Redesigning a minibinder for the UPF0102 protein C8N44_12159

The target is the UPF0102 protein C8N44_12159 from Rhodobacterales.

Target sequence: MPFDVMPDAGRQLRGLTSYHAGCAAEDGVAAEYERQGCTVLRRRWRGRAGEIDLIAEKDGALIFVEVKKSRSFAAAAARITTRQVGRIFAAAEEYAFAGPRGSLTDFRVDLALVDAHGSVELRENAFAWM

Starting minibinder: QSILQIIIQELKQEIKELKAKIRALLAKIAASGGSSSDESRAAEIEILEKEDRYTYRELREFRVAKFEAQ

Here is the predicted structure of the unmutated complex.
Amino acid sequence: MPFDVMPDAGRQLRGLTSYHAGCAAEDGVAAEYERQGCTVLRRRWRGRAGEIDLIAEKDGALIFVEVKKSRSFAAAAARITTRQVGRIFAAAEEYAFAGPRGSLTDFRVDLALVDAHGSVELRENAFAWM
Amino acid sequence: QSILQIIIQELKQEIKELKAKIRALLAKIAASGGSSSDESRAAEIEILEKEDRYTYRELREFRVAKFEAQ
């Protein structure tokens, strides 16, 4: 989640700390996927339709991950928007279909929630009912 | 909305069927070792891949519509 940059030195430090906390959240998510046996392929990959926070692979299937951090898992989940859902899938399709298996590439889209303590909750196939 | 869910499931099934056709054609190409029939199969794969991408675009549009409706 974005954090404000303050105009004085204290605000600038908090803004910088928040930026590093955001990077730490993505690092924590990447570590969790690696612990589960996945290989992290890309971070903050930019496609034509948008940016994907993390791309992992396991057993020949791609995993596209949107990372949301807030004070709680529920607050983090509430930050996903309709526009992001569309952009995440469009960017995932772009990446997956450009790869060596083309249209046969298996993939899923996950949501990774991070709370204020840095705990990670993975919601696999978070939009599969969609 | 159950109508949106039905459409989404039908599009998912269509994608599954398109991929199965592509897999079958690729297997025939691999088994044949480069016959003239492989050129026709490759052309058909290209058509199926375009249909697959259009179907993915439709699926995405209905997923967004369903997310908006909840």

All structures and binding effects described here are predicted by computer, not measured in a laboratory.

Q: Good or bad for predicted binding: Arg63→His + Ala65→Lys? In the binder's second helix, Arg63 rests on target Phe89, while Ala65 makes no lasting contact.

A: Very bad. The mutant cannot be placed reliably on the target, so the starting design remains the baseline. Histidine may lack the reach to cover that aromatic ring.

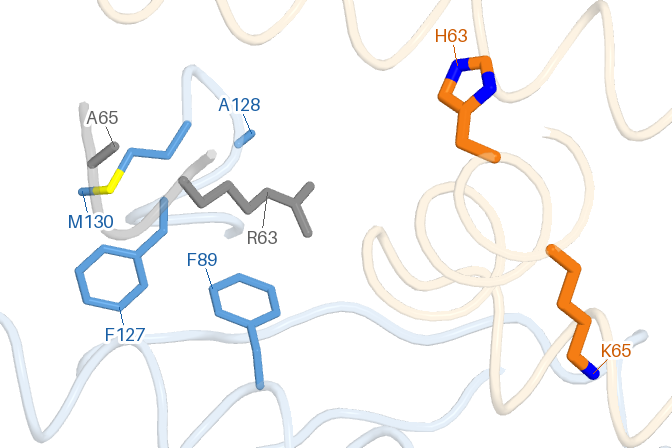
Arg63→His + Ala65→Lys overlaid on the baseline pose, with old side chains gray, new ones orange, and target Phe89, Phe127, Ala128 and Met130 blue. Throughout, dashed lines are the polar contacts of just the one model drawn; the description keeps to bonds found in a majority of the models.

Q: Binder Lys19 touches target Leu104 and hydrogen-bonds to the backbone of target Ser103, a residue that binder Glu49 also contacts. Does Lys19→Leu + Glu49→Gly damage binding?

A: It does; predicted binding suffers badly. No convincing complex emerges. Glycine may loosen the second helix, though the two substitutions cannot be separated here.

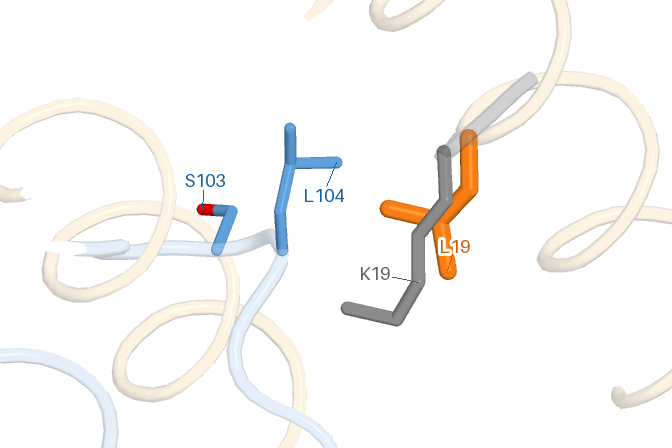
Lys19→Leu overlaid on the baseline pose, beside target Ser103 and Leu104.

Q: Assume Leu26→Gln + Ser37→Glu were introduced. Binder Leu26 grazes target Leu104, and binder Ser37 has no regular partner. Is binding predicted to drop?

A: No, it's predicted to rise, and this mutant becomes the baseline. Neither position gains contacts, so the cause is unclear, although binder Lys19 picks up a hydrogen bond to the backbone of target Thr105.

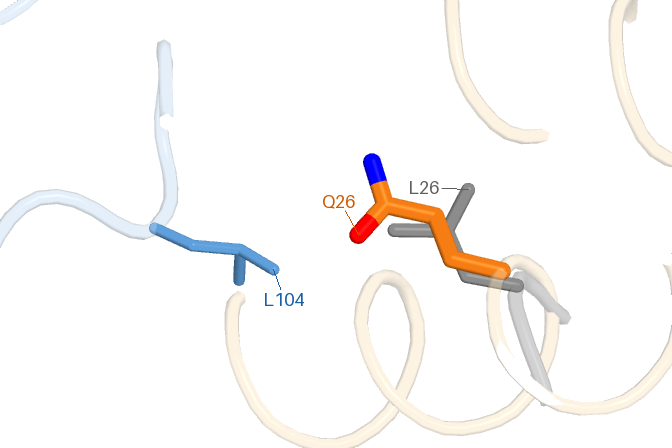
Leu26→Gln beside target Leu104.

Q: Good or bad for predicted binding: Gln9→Asp + Asp52→Gln + Tyr56→Ser? Binder Gln9 contacts target Met130, Asp52 brushes target Ser103, and Tyr56 lies against target Glu93, Phe97 and Phe107.

A: Very bad, with no dependable binding pose. One likely contributor is that serine is too small to cover the phenylalanines as tyrosine does.

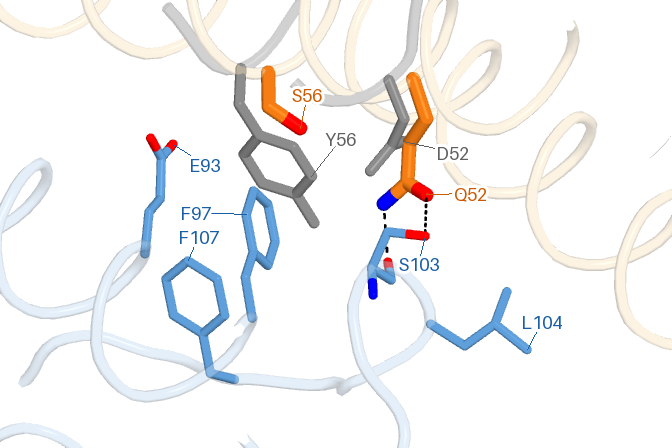
Tyr56→Ser + Asp52→Gln near target Glu93, Phe97, Ser103 and Phe107.

Q: Binder Glu49 contacts target Ser103, binder Asp52 just reaches it, and binder Arg53 leans on target Phe97. Does Glu49→Asp + Asp52→Val + Arg53→Lys damage binding?

A: It doesn't; predicted binding improves greatly, and all three join the baseline. Asp49 hydrogen-bonds to target Ser103, Val52 sits against it, and Lys53 spans it and target Phe97. Together, the shorter acid, nonpolar valine and slender lysine probably fit this loop more snugly.

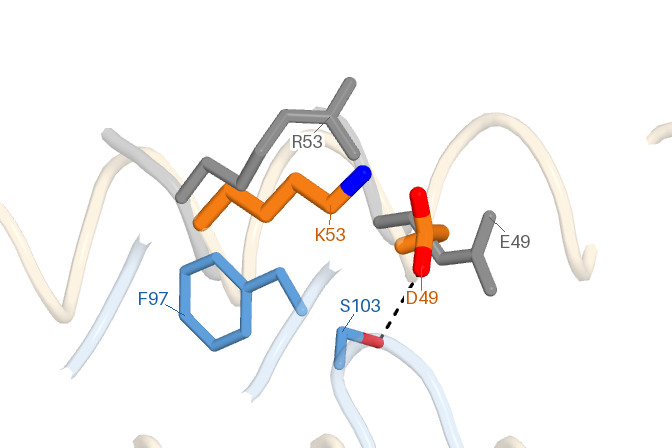
Arg53→Lys + Glu49→Asp with target Phe97 and Ser103.

Q: Binder Lys12 skims target Ala128 and Met130. Binder Arg63 contacts target Phe89 and Trp129 and hydrogen-bonds to the Phe127 backbone. With Lys12→Thr + Arg63→Asp, is binding predicted to drop?

A: Yes, sharply. Thr12 loses touch, Asp63 makes only glancing contacts, and binder Gln9 and Phe67 lose interactions with target Trp129. Aspartate is probably too short, and cannot donate arginine's hydrogen bond.

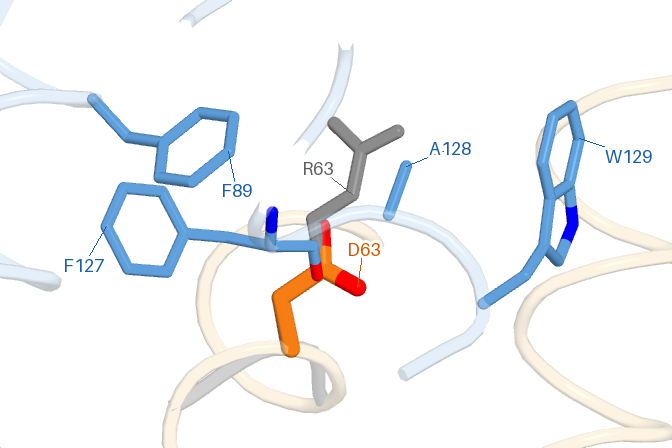
Arg63→Asp among target Phe89, Phe127, Ala128 and Trp129.

Q: Good or bad for predicted binding: Val64→Asn + Phe67→Tyr? Binder Val64 meets target Val85, and binder Phe67 nestles among target Ile80, Thr81, Thr82, Val85, Phe127 and Trp129.

A: Very bad. Asn64 hardly engages, and Tyr67 keeps only target Thr82 and Val85. Both substitutions add polar groups, which this largely hydrophobic patch seems to accommodate poorly.

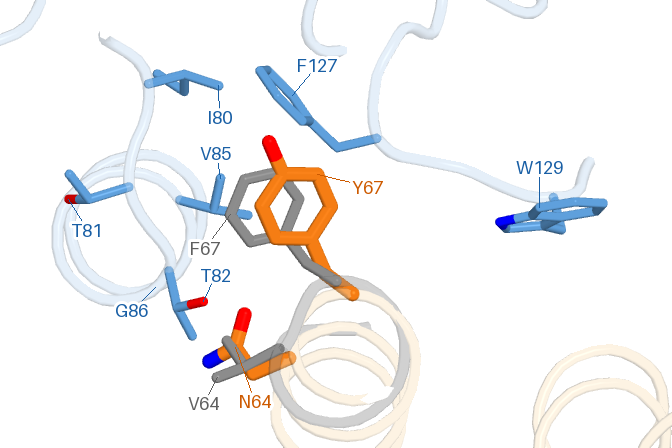
Phe67→Tyr + Val64→Asn near target Ile80, Thr82, Val85 and Trp129.

Q: Binder Lys12 brushes target Ala128 and Met130, Arg23 contacts target Leu104, and Lys53 spans target Phe97 and Ser103. Does Lys12→Met + Arg23→Asp + Lys53→Arg damage binding?

A: It doesn't; predicted binding is stable, and the baseline stays. Met12 settles on target Met130, Asp23 forms a salt bridge with target Arg101, and Arg53 keeps lysine's partners. Lost hydrogen bonds from binder Gln9 and Arg63 may offset the gains.

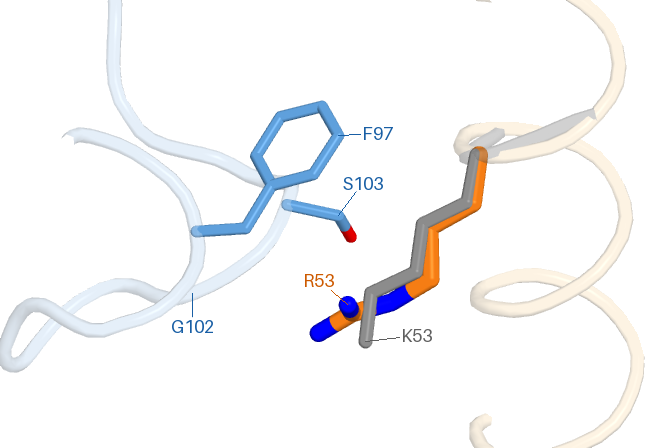
Lys53→Arg beside target Phe97, Gly102 and Ser103.

Q: Binder Lys19 touches target Leu104, hydrogen-bonds to the Thr105 backbone and pairs with the charge of Asp106. Binder Lys66 lies on target Trp129. Assuming Lys19→Leu + Lys66→Met, is binding predicted to drop?

A: No, it's predicted to stay level, leaving the baseline unchanged. Leu19 keeps target Leu104 and Met66 keeps target Trp129, suggesting that these lysines' carbon chains matter more than their charges.

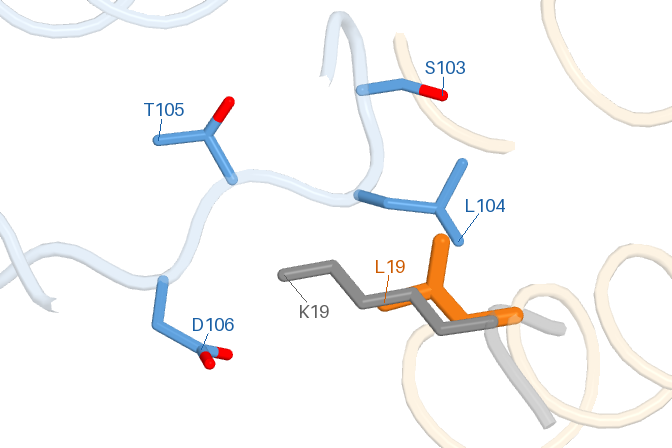
Lys19→Leu alongside target Ser103 through Asp106.

Q: Good or bad for predicted binding: Arg63→Asp + Lys66→Gln? Both binder residues touch target Trp129, and Arg63 also engages target Phe89 and the Phe127 backbone.

A: Very bad. Gln66 stays on the tryptophan, but Asp63 contacts only target Ala128. Since both mutants carrying Asp63 fare poorly, losing arginine is the likelier cause.

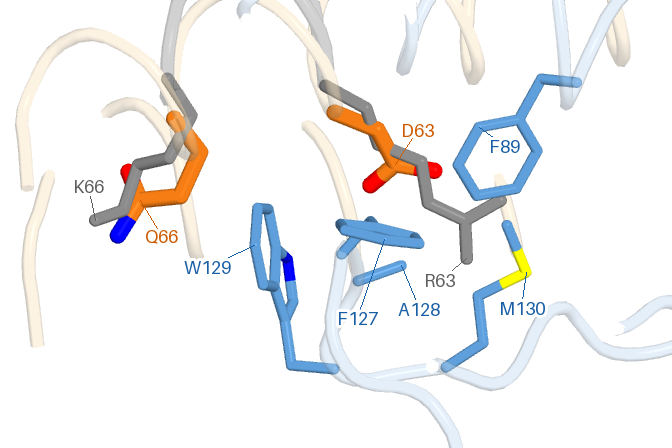
Arg63→Asp + Lys66→Gln near target Phe89, Phe127, Ala128 and Trp129.

Q: Binder Gln9 hydrogen-bonds to the target backbone at Trp129 and Met130, Lys12 grazes target Ala128 and Met130, and Val52 meets target Ser103. Does Gln9→Met + Lys12→Glu + Val52→Asn damage binding?

A: It doesn't; predicted binding holds steady, and the baseline is kept. Met9 and Glu12 disengage, while Asn52 hydrogen-bonds to target Ser103, perhaps compensating for losses around target Trp129.

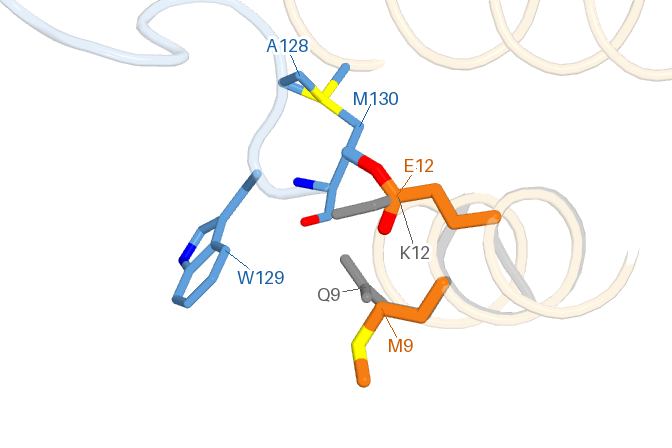
Gln9→Met + Lys12→Glu with target Ala128, Trp129 and Met130.

Q: Assume Gln9→Met + Lys12→Pro + Glu68→Ala were introduced. Binder Gln9 bonds to the target's tail, Lys12 skims it, and Glu68 rests on target Thr82. Is binding predicted to drop?

A: No, it's predicted to stay about level, so the baseline stands. The new residues make little or no contact, but binder Gln5 now hydrogen-bonds to the backbone of target Trp129, possibly standing in for Gln9.

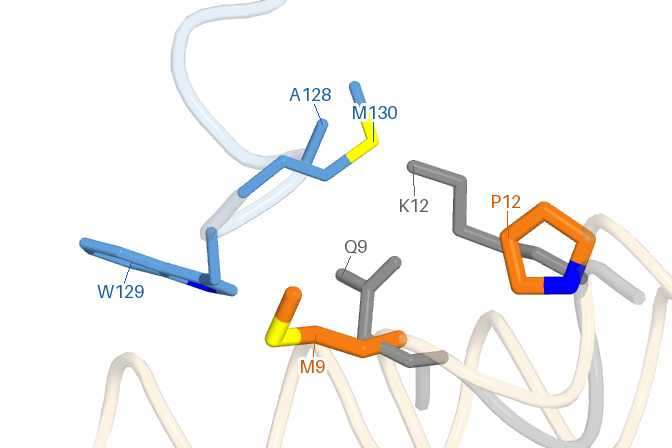
Gln9→Met + Lys12→Pro with target Ala128, Trp129 and Met130.

Q: Good or bad for predicted binding: Lys19→Tyr + Arg60→Tyr? Binder Lys19 engages target Leu104 through Asp106. Binder Arg60 lies across target Phe89 and Ala90 and forms a salt bridge with Glu93.

A: Very bad. The mutant finds no well-defined position. Tyrosine cannot replace either salt bridge, and its rigid ring may fit poorly at either site.

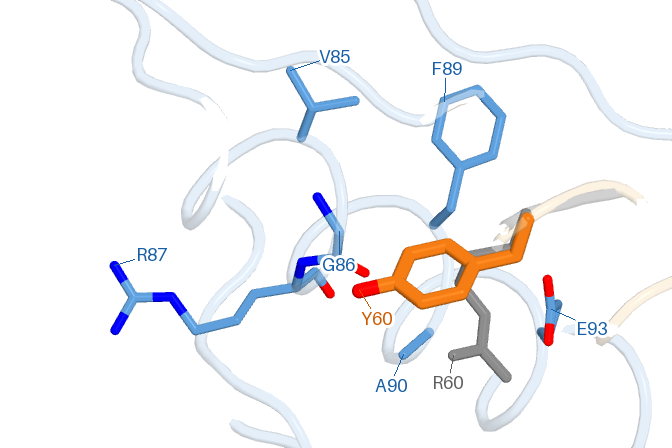
Arg60→Tyr overlaid on the baseline pose, near target Phe89, Ala90 and Glu93.

Q: Binder Ile8 touches target Trp129, Val52 meets target Ser103, and Arg60 pairs with target Glu93. Does Ile8→Gln + Val52→Glu + Arg60→Gly damage binding?

A: It does; predicted binding suffers severely, and the pose is uncertain. Removing Arg60 is again a suspect, though replacing two hydrophobic side chains could also contribute.

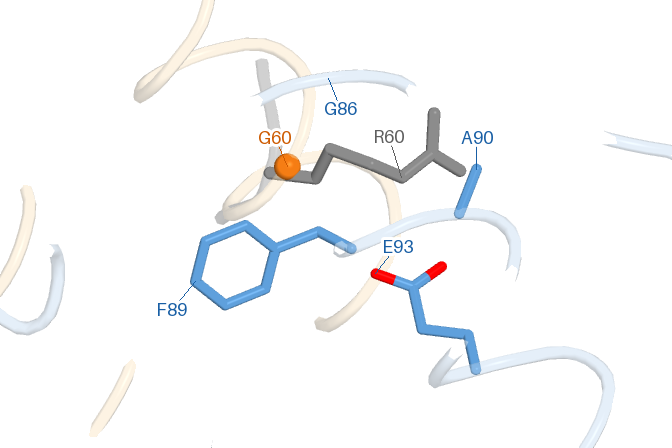
Arg60→Gly overlaid on the baseline pose, near target Gly86, Phe89, Ala90 and Glu93.

Q: Binder Ile8 contacts target Trp129, Lys19 holds target Leu104 through Asp106, and Glu68 touches target Thr82. With Ile8→Arg + Lys19→Tyr + Glu68→Met, is binding predicted to drop?

A: Yes, steeply. There is no trustworthy complex to explain why, but tyrosine may be too bulky at position 19, where leucine is tolerated on this baseline.

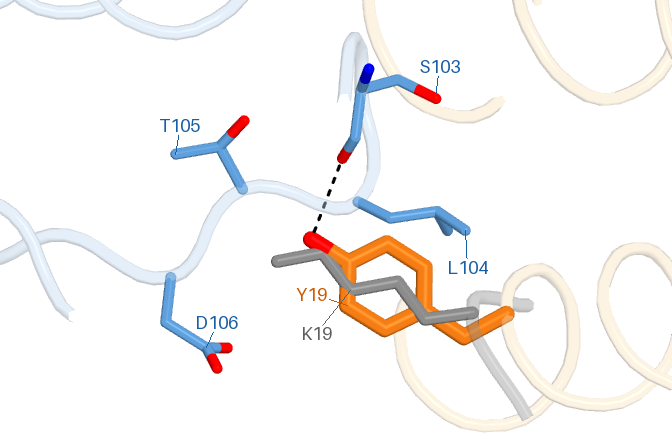
Lys19→Tyr alongside target Ser103 through Asp106.

Q: Good or bad for predicted binding: Lys53→Leu + Tyr56→Gln? Binder Lys53 spans target Phe97 and Ser103, and binder Tyr56 covers target Phe97 and Phe107.

A: Bad. Leu53 loses the serine. Gln56 still reaches both phenylalanines, plus target Glu93, but a polar amide probably suits them less than an aromatic ring does.

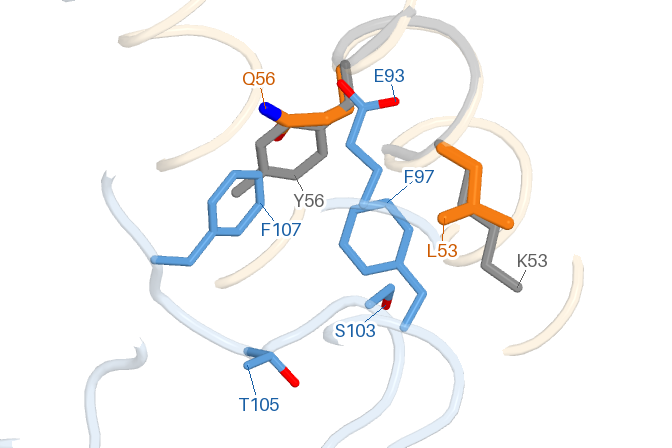
Tyr56→Gln + Lys53→Leu near target Glu93, Phe97, Ser103 and Phe107.

Q: Binder Gln9 bonds to the target's tail, Ile22 touches target Leu104, and Phe67 fills the patch around target Ile80, Val85 and Trp129. Does Gln9→Val + Ile22→Tyr + Phe67→Met damage binding?

A: It does; predicted binding suffers. Val9 disengages, Tyr22 keeps the leucine, and Met67 contacts target Thr82, Val85 and Met130 but misses Phe127 and Trp129. Hydrophobicity alone may not replace the ring.

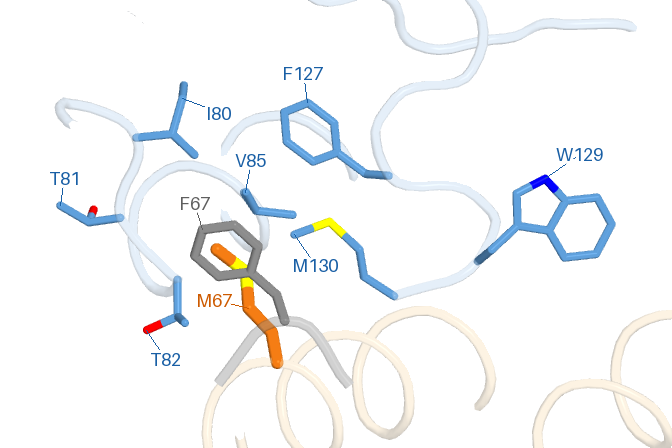
Phe67→Met near target Thr82, Val85, Phe127, Trp129 and Met130.

Q: Assume Ile8→Thr + Tyr56→Ala + Phe67→Ser were introduced. Binder Ile8 touches target Trp129, Tyr56 covers target Phe97 and Phe107, and Phe67 fills the patch around target Val85. Is binding predicted to drop?

A: Yes, by a wide margin. Thr8 loses contact, Ala56 scarcely reaches target Glu93, and Ser67 keeps only target Thr82. The smaller side chains probably leave much hydrophobic surface uncovered.

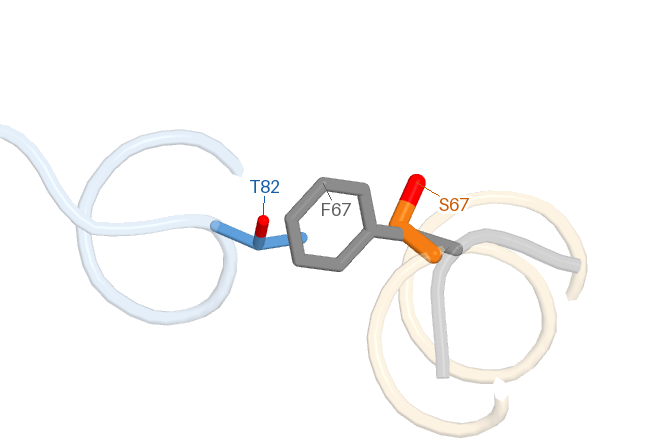
Phe67→Ser beside target Thr82, with the old binder overlaid on the new pose.

The best design overall carries Leu26→Gln + Ser37→Glu + Glu49→Asp + Asp52→Val + Arg53→Lys, and is predicted to bind far better than the start.

Its sequence: QSILQIIIQELKQEIKELKAKIRALQAKIAASGGSSEDESRAAEIEILDKEVKYTYRELREFRVAKFEAQ

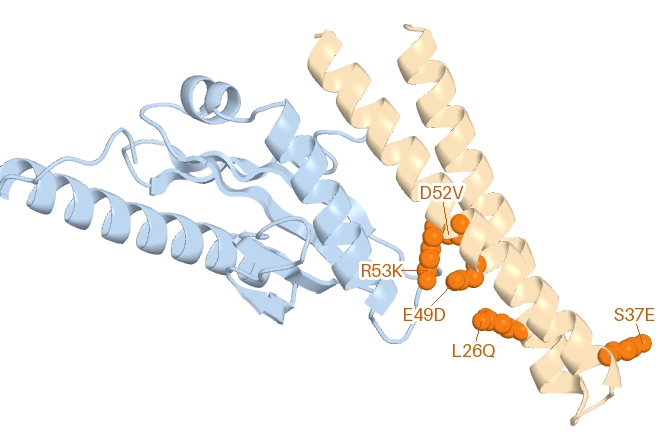
The final complex, with the target pale blue, the binder pale orange and the substituted side chains as orange spheres.

The predictions favor a binder whose second helix carries most of the interface, though every mutant combines substitutions, so individual roles are inferred. Two aromatic rings appear central: binder Tyr56 over target Phe97 and Phe107, and binder Phe67 in the patch around target Val85 and Trp129. Two long arginines lie between them, with binder Arg60 pairing with target Glu93 and binder Arg63 reaching the backbone of target Phe127. Around target Ser103, the favored set is a short hydrogen-bonding acid at binder position 49, a compact valine or asparagine at 52, and lysine or arginine at 53.

Binder positions 9 and 12 tolerate variety, 66 accepts methionine, and 19 can take lysine or leucine against target Leu104 in the improved design. The predictions argue against tyrosine at 19, polar replacements for Ile8, losing either central arginine, shrinking either ring, and adding polar groups at 64 and 67.